# Redesigning an antibody Fv against a MoaD/ThiS family protein

Target, a bacterial MoaD/ThiS family protein: MNVKIKLFQDYKQYHDTPEYELELPAGTTAGEIVRQLGIKGPELAYLILILKGKRVYEEYVLQDGDELVFAAPIGGG

Starting antibody Fv: VH: EVKLVESGGGLVAPGGSLKLSCAASGFSLSTSVMSWVRQTPEKRLEWVAYILGLTGKKYYPDTVKGRFTISRDNAKNTLYLQMSSLKSEDTAIYYCIRDTWTSSYWGQGTTLTVSS VL: DVLMTQTPLSLPVSLGDQASISCRSSQTLLYSKGKNLLEWYLQKPGQSPKLLIYRASNRASGVPDRFSGSGSGTDFTLKISRVEAEDLGVYYCFQDYDYPLTFGGGTKLEIK

The two are predicted to dock like this:
Amino acid sequence: MNVKIKLFQDYKQYHDTPEYELELPAGTTAGEIVRQLGIKGPELAYLILILKGKRVYEEYVLQDGDELVFAAPIGGG
Amino acid sequence: EVKLVESGGGLVAPGGSLKLSCAASGFSLSTSVMSWVRQTPEKRLEWVAYILGLTGKKYYPDTVKGRFTISRDNAKNTLYLQMSSLKSEDTAIYYCIRDTWTSSYWGQGTTLTVSS
Amino acid sequence: DVLMTQTPLSLPVSLGDQASISCRSSQTLLYSKGKNLLEWYLQKPGQSPKLLIYRASNRASGVPDRFSGSGSGTDFTLKISRVEAEDLGVYYCFQDYDYPLTFGGGTKLEIK
């Protein structure tokens, strides 16, 4: 399946380009992408995963054509 | 079925070099997080290398940084650990590991002995 | 570095007993409400380690329900409700919260 990844703010540091597409096995979760990018420590604790304008969590099973956004809260909260 | 088979271990003098191999089957290295973990003679487990499947970024603890290099050949589906400037404290069983969000698969290990 | 401290170092039991193994981390492993980057492994004699529990409380595929993980932040527990002979070996906790990735020192589960 194909998924688009968008990295905002400090999460841009985890890939050469801030937007890219991935071909993934069926059943891949959002949490696997987080692991594959190597996000750890405090950046993981503040990470917000967004799909179609709504927050999702690492258990979310990705679907073909999904667009997963990585962002942090703005303005200290 | 996921299989990981390590090879290339042996006896090496201090200051020497050795390259370990891990033949993988049942999954693609190009989409997997792979690592090397060693087990000392005292049975302690120590992480020594990590390579991200999607980006190819590599991570090491300070104890091996600059001496060890993790790498992969996606066409051969084989993971490597190039070790140099070997010390007696590098003596261990070296395990090849595939990690996912919900699983962790370990090979049988290959033994490195660093001794004069 | 995140220091992982396991207690006890050795845990002698009789078959059928409940066993409890503790792991404490020098830093929080909590990355989201109720979610901790802590794993438990069992290494049986002559074998490589096998994953039992991921993210503190989830059993890996094929792991019997007599194994349960609990705890949060810096204090974690692995419980075995009824020890069987196949459960003997060394148990390790492991954190994947921050680099370097670190293991506990191990707890040997053995027959009295």

Numbering is sequential along each chain, and antibody residues are marked heavy or light. All structures and binding outcomes here were computed, and none was measured.

The site centered on a target helix bearing Glu32, Arg35 and Gln36, and the following loop through Lys40 and Gly41. The heavy chain lay against the helix, while light CDR-L3 held the loop and light CDR-L1 reached target Glu58 and Glu59. Each variant was built on, and compared with, the best design so far, called the incumbent.

## Heavy Gly53→Phe and light Asp96→Met

This variant was predicted to bind far worse. Heavy Gly53 had grazed target Gln36, and light Asp96 had formed salt bridges with target Arg35 and Lys40. The variant had no reliable binding geometry, so crowding by phenylalanine and the loss of a polar partner for those charges remained only possible causes.

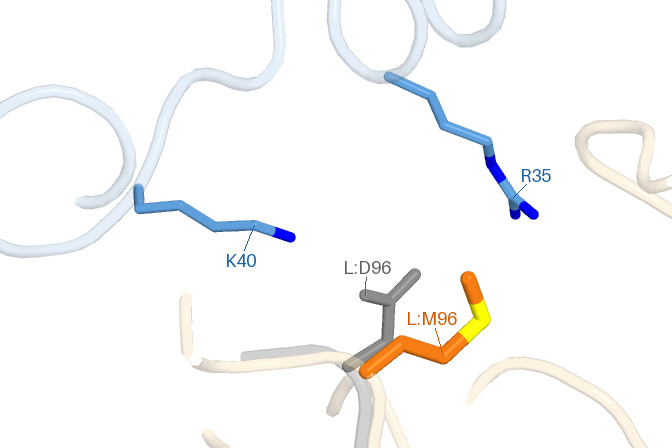
Light Asp96→Met near target Arg35 and Lys40, with the old side chain gray, the new one orange and target residues blue. Throughout, dashed lines are the polar contacts of just the one model drawn; the discussion ignores those that don't recur across predictions.

## Light Asp98→Glu and light Leu101→Ile

Taken together, these mutations appeared neutral for predicted binding, and the incumbent stayed. Both CDR-L3 substitutions were conservative. Light residue 98 only brushed target Lys40 as either acid, while isoleucine touched that lysine less than leucine had.

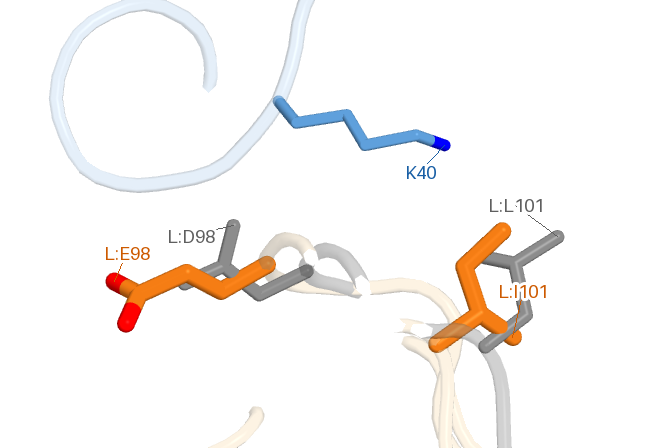
Light Leu101→Ile and Asp98→Glu beside target Lys40.

## Heavy Leu54→Gln and light Asp96→Ser

Introducing this pair sharply lowered predicted affinity. Heavy Leu54, in CDR-H2, had rested against target Leu22 and Gln36. Glutamine made that position polar, and serine shortened and neutralized light residue 96. Either could have mattered, but the model found no dependable placement to inspect.

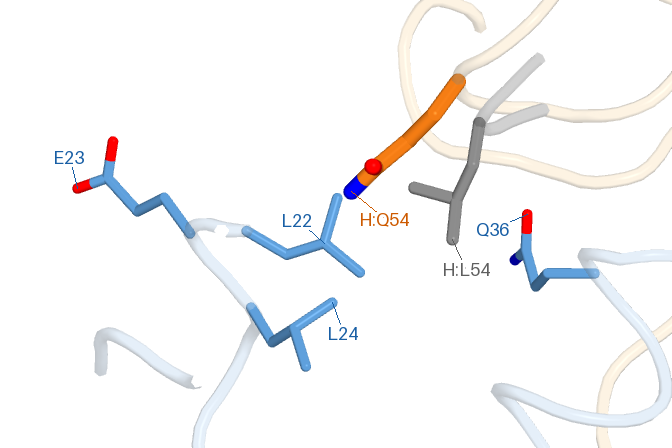
Heavy Leu54→Gln, overlaid on the earlier design's pose, with target Leu22, Glu23, Leu24 and Gln36.

## Heavy Leu52→Gln and heavy Trp101→His

Swapped into the incumbent, these changes impaired modeled binding. Heavy Leu52 had contacted target Gly38, and heavy Trp101, in CDR-H3, had covered target Gly31, Arg35 and Glu58. Histidine's smaller ring may have covered less, although the variant's position on the target was too uncertain to tell.

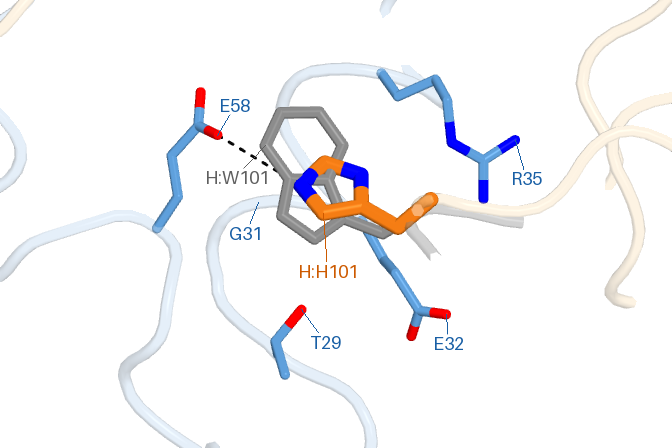
Heavy Trp101→His with target Thr29, Gly31, Glu32, Arg35 and Glu58.

## Heavy Lys57→Ala and light Tyr97→His

When these mutations were modeled, the complex was destabilized. Heavy Lys57 had hydrogen-bonded to the backbone of target Gln13, which an alanine side chain cannot do. Light Tyr97 had lain against target Gly41, joined backbone to backbone. No trustworthy arrangement emerged to separate the effects.

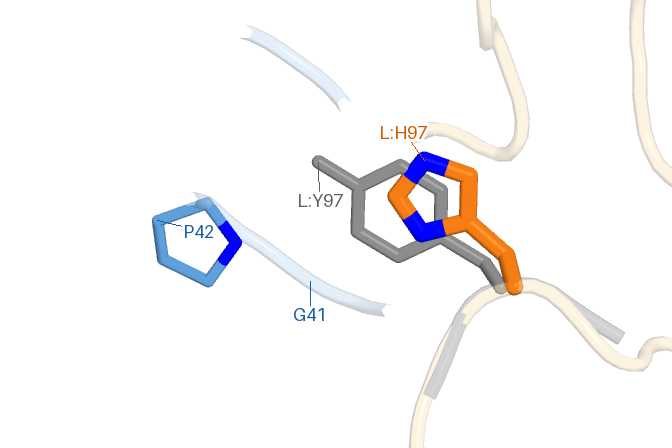
Light Tyr97→His beside target Gly41 and Pro42.

## Heavy Thr55→His and light Tyr99→Pro

This pair raised predicted affinity, and the variant became the incumbent. Heavy Thr55 had scarcely reached the target, whereas histidine packed against target Tyr14 and His15 and hydrogen-bonded to the Tyr14 backbone. Light Pro99 preserved tyrosine's contact with target Lys40, though light Lys35 stopped packing against target Glu58. The histidine contacts offered a plausible explanation, but proline could also have helped by stiffening CDR-L3.

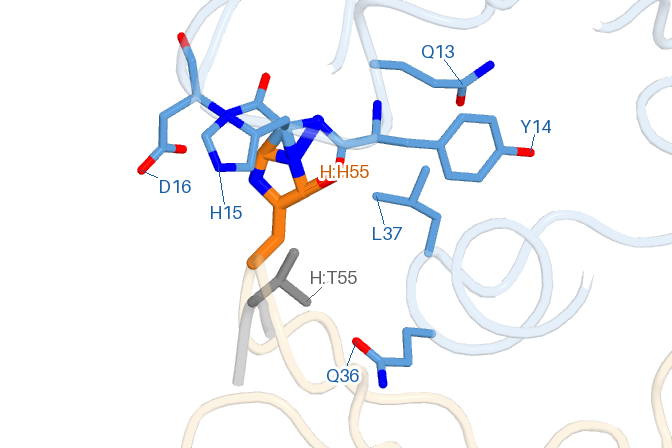
Heavy Thr55→His with target Gln13, Tyr14, His15, Asp16, Gln36 and Leu37.

## Heavy Gly53→Ser and light Tyr97→Ile

This variant probably bound worse, according to the model. Heavy Ser53 made closer contact with target Gln36 than glycine had. Light Ile97 kept the backbone hydrogen bond to target Gly41 but lost the packing, perhaps because a branched side chain lies less well than a flat ring against glycine.

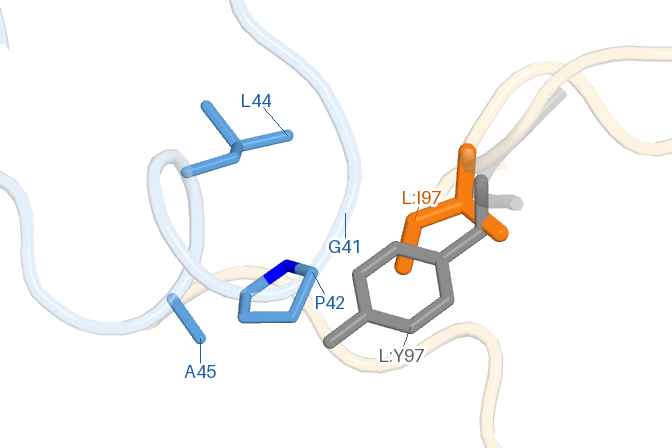
Light Tyr97→Ile with target Gly41, Pro42, Leu44 and Ala45.

## Heavy Leu54→Phe and light Leu37→Ile

Together, these mutations appeared to disfavor binding in the prediction. Heavy Phe54 kept leucine's contacts with target Leu22 and Leu37 and added target His15. Light residue 37, in CDR-L1, went from grazing target Arg35 and Leu44 to packing against Leu44. These added contacts did not explain the decline.

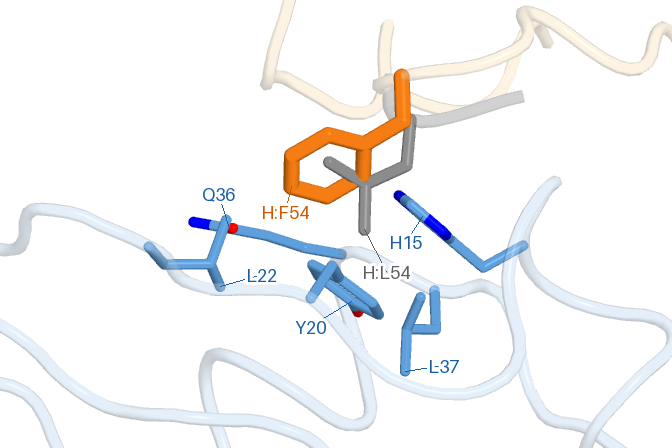
Heavy Leu54→Phe with target His15, Tyr20, Leu22, Gln36 and Leu37.

## Heavy Gly53→Trp and light Tyr31→Lys

Introducing these mutations greatly lowered computed affinity, leaving no convincing docked structure. Light Tyr31 had packed against target Leu44, Ala45 and Glu58 and hydrogen-bonded to Glu58. Lysine offered a complementary charge but no ring. Heavy residue 53 had now been enlarged in three losing variants, suggesting that this position favored glycine.

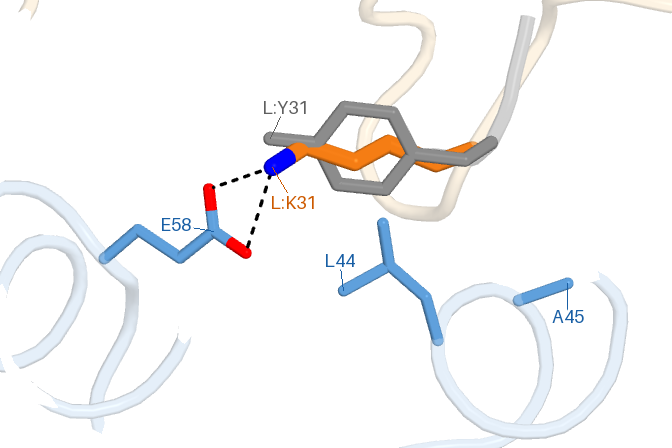
Light Tyr31→Lys with target Leu44, Ala45 and Glu58.

## Heavy His55→Trp and light Leu37→His

Placed in the incumbent, this pair severely impaired predicted binding. Tryptophan may have been too bulky for histidine's place beside target Tyr14 and His15, and light His37 brought no negative charge to nearby target Arg35. Without a reliable model of the complex, neither explanation could be checked.

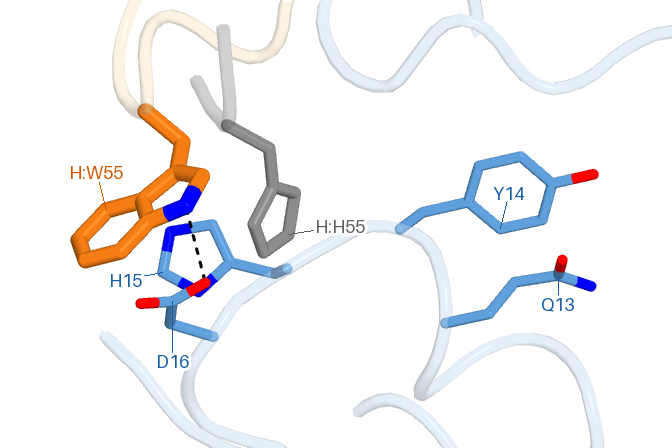
Heavy His55→Trp with target Gln13, Tyr14, His15 and Asp16.

## Heavy Thr100→Asp and heavy Trp101→Ser

When this CDR-H3 pair was modeled, the complex was destabilized. Heavy Thr100 had made a backbone hydrogen bond to target Arg35, whereas aspartate sat near the like charge of target Glu32. Serine gave up tryptophan's packing against target Gly31, Glu32 and Glu58. Both repulsion and lost surface probably contributed.

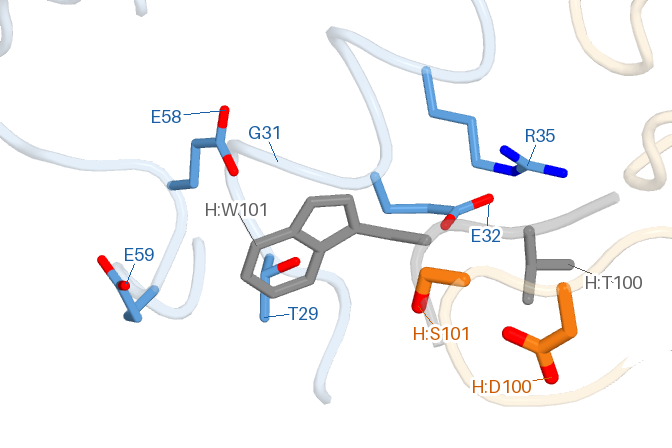
Heavy Trp101→Ser and Thr100→Asp with target Thr29, Gly31, Glu32, Arg35, Glu58 and Glu59.

## Light Leu37→Asp and light Asp96→Asn

These mutations raised predicted affinity greatly and were carried forward. Light Asp37 formed a salt bridge with target Arg35, which leucine had only brushed. Light Asn96 surrendered aspartate's salt bridges but held target Lys40 through backbone and side-chain hydrogen bonds. In effect, the acid facing Arg35 had moved, apparently to a better position. The gain came despite light Arg55 approaching that arginine and heavy His55 and Trp101 losing hydrogen bonds.

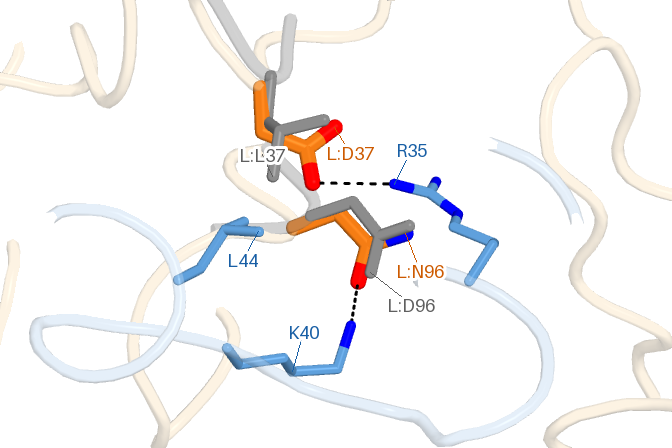
Light Asp96→Asn and Leu37→Asp with target Arg35, Lys40 and Leu44.

## Heavy Leu52→Gly and light Asp98→Asn

This variant was predicted to bind better and became the incumbent. Glycine gave up leucine's packing against target Tyr14 and Gly38, but its neighbors gained hydrogen bonds: heavy Tyr50 to the backbone of target Gly38, heavy Gly53 to that of target Gln36, and heavy His55 to target Asp16. Removing the side chain may have let CDR-H2 settle closer. Light Asn98 also packed against target Gly41, which aspartate had barely reached.

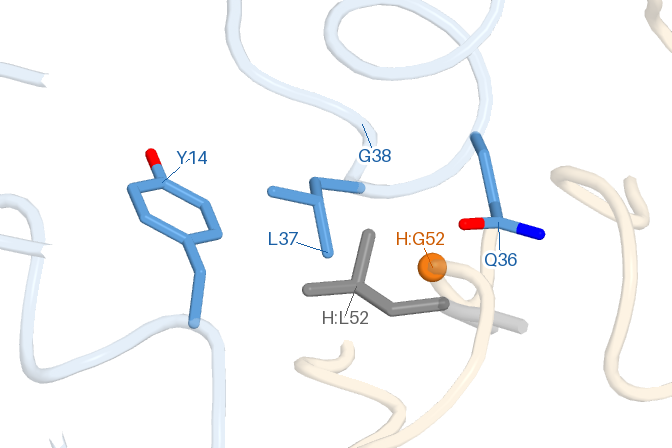
Heavy Leu52→Gly with target Tyr14, Gln36, Leu37 and Gly38.

## Heavy Asp99→Tyr and light Asn98→Met

Taken together, these changes appeared to disfavor modeled binding. In the incumbent, heavy Asp99 formed a salt bridge with target Arg35. Tyrosine found no steady contact, and heavy Thr100 also lost its hydrogen bond to that arginine. Light Met98 extended its packing from target Gly41 to Pro42, apparently without compensating.

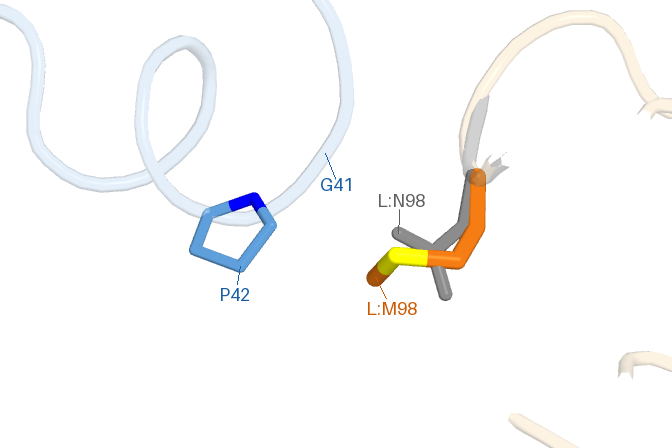
Light Asn98→Met beside target Gly41 and Pro42.

## Heavy Gly52→Gln and heavy Asp99→Trp

Introducing this pair lowered predicted affinity steeply. Heavy Trp99 merely grazed target Arg35 and Lys40, forfeiting the salt bridge. Heavy Gln52 packed against target Tyr14, but the hydrogen bonds from heavy Tyr50 and Gly53 to the target backbone disappeared, consistent with a side chain here holding the loop away.

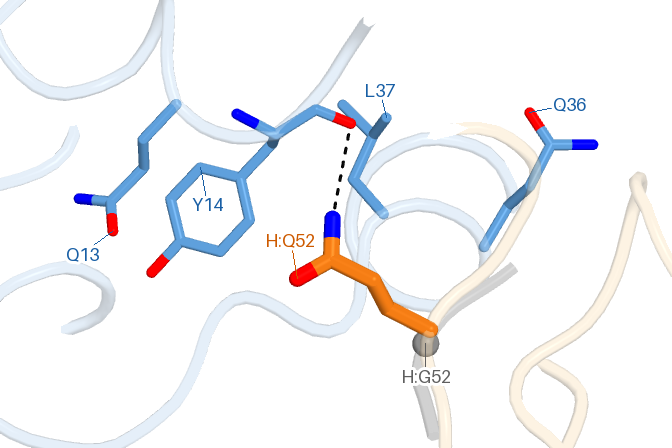
Heavy Gly52→Gln with target Gln13, Tyr14, Gln36 and Leu37.

## Heavy Trp101→Leu and light Asn96→Asp

Swapped into the incumbent, these mutations impaired computed binding. Heavy Leu101 still covered target Gly31, Glu32 and Arg35 but no longer reached target Glu58. Light Asp96 regained its salt bridges with target Arg35 and Lys40. These may have added little, since other acids already served Arg35.

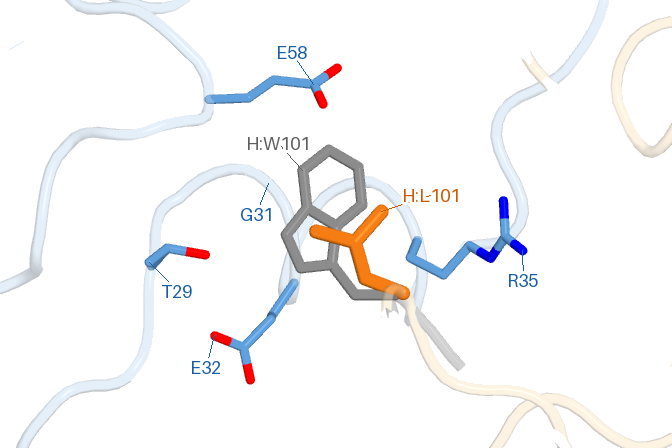
Heavy Trp101→Leu with target Thr29, Gly31, Glu32, Arg35 and Glu58.

## Light Tyr31→Ile and light Tyr97→Phe

When these mutations were modeled, the complex was strongly destabilized. Light Phe97 reproduced tyrosine's contacts with target Gly41 and Leu44. Light Ile31 kept target Leu44 but lost Ala45 and both the packing and the hydrogen bond at Glu58, making it the likelier cause.

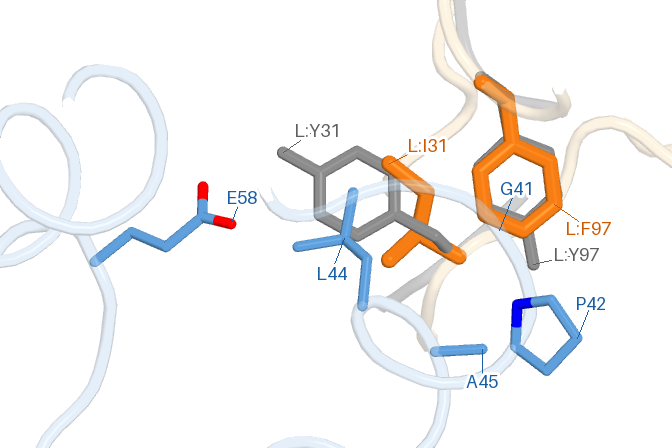
Light Tyr97→Phe and Tyr31→Ile with target Gly41, Pro42, Leu44, Ala45 and Glu58.

## The final design

The best design carried heavy Leu52→Gly and Thr55→His with light Leu37→Asp, Asp96→Asn, Asp98→Asn and Tyr99→Pro. It was predicted to bind far better than the starting Fv, with a confidently modeled interface.

Final antibody Fv: VH: EVKLVESGGGLVAPGGSLKLSCAASGFSLSTSVMSWVRQTPEKRLEWVAYIGGLHGKKYYPDTVKGRFTISRDNAKNTLYLQMSSLKSEDTAIYYCIRDTWTSSYWGQGTTLTVSS VL: DVLMTQTPLSLPVSLGDQASISCRSSQTLLYSKGKNDLEWYLQKPGQSPKLLIYRASNRASGVPDRFSGSGSGTDFTLKISRVEAEDLGVYYCFQNYNPPLTFGGGTKLEIK

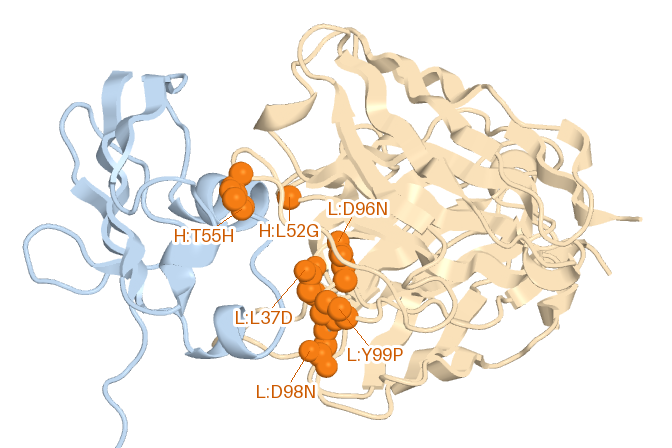
The final complex, with the target pale blue, the binder pale orange and side chains that differ from the start as orange spheres.

## What the target asks of a binder

Because mutations came in pairs, these preferences were inferred from patterns across variants. Above all, the predictions favored acids around target Arg35, supplied by light Asp37, light Glu39 and heavy Asp99. With these present, target Lys40 was well served by neutral hydrogen bonds from light Asn96 and packing from light Pro99 and Leu101.

The predictions also favored aromatic side chains at three places: heavy Trp101 across target Gly31, Glu32 and Glu58; light Tyr31 against target Leu44 and Ala45, with its hydroxyl available to Glu58; and light Tyr97 over target Gly41, beside light Asn98. In CDR-H2, they favored glycines at heavy 52 and 53 near the target backbone, leucine at heavy 54, and histidine at heavy 55 beside target Tyr14, His15 and Asp16.

The disfavored variants suggested what to avoid: bulk at heavy 52 or 53, an acid at heavy 100 near target Glu32, smaller replacements for heavy Trp101 or light Tyr31, and added hydrophobic contact at the expense of a salt bridge to target Arg35.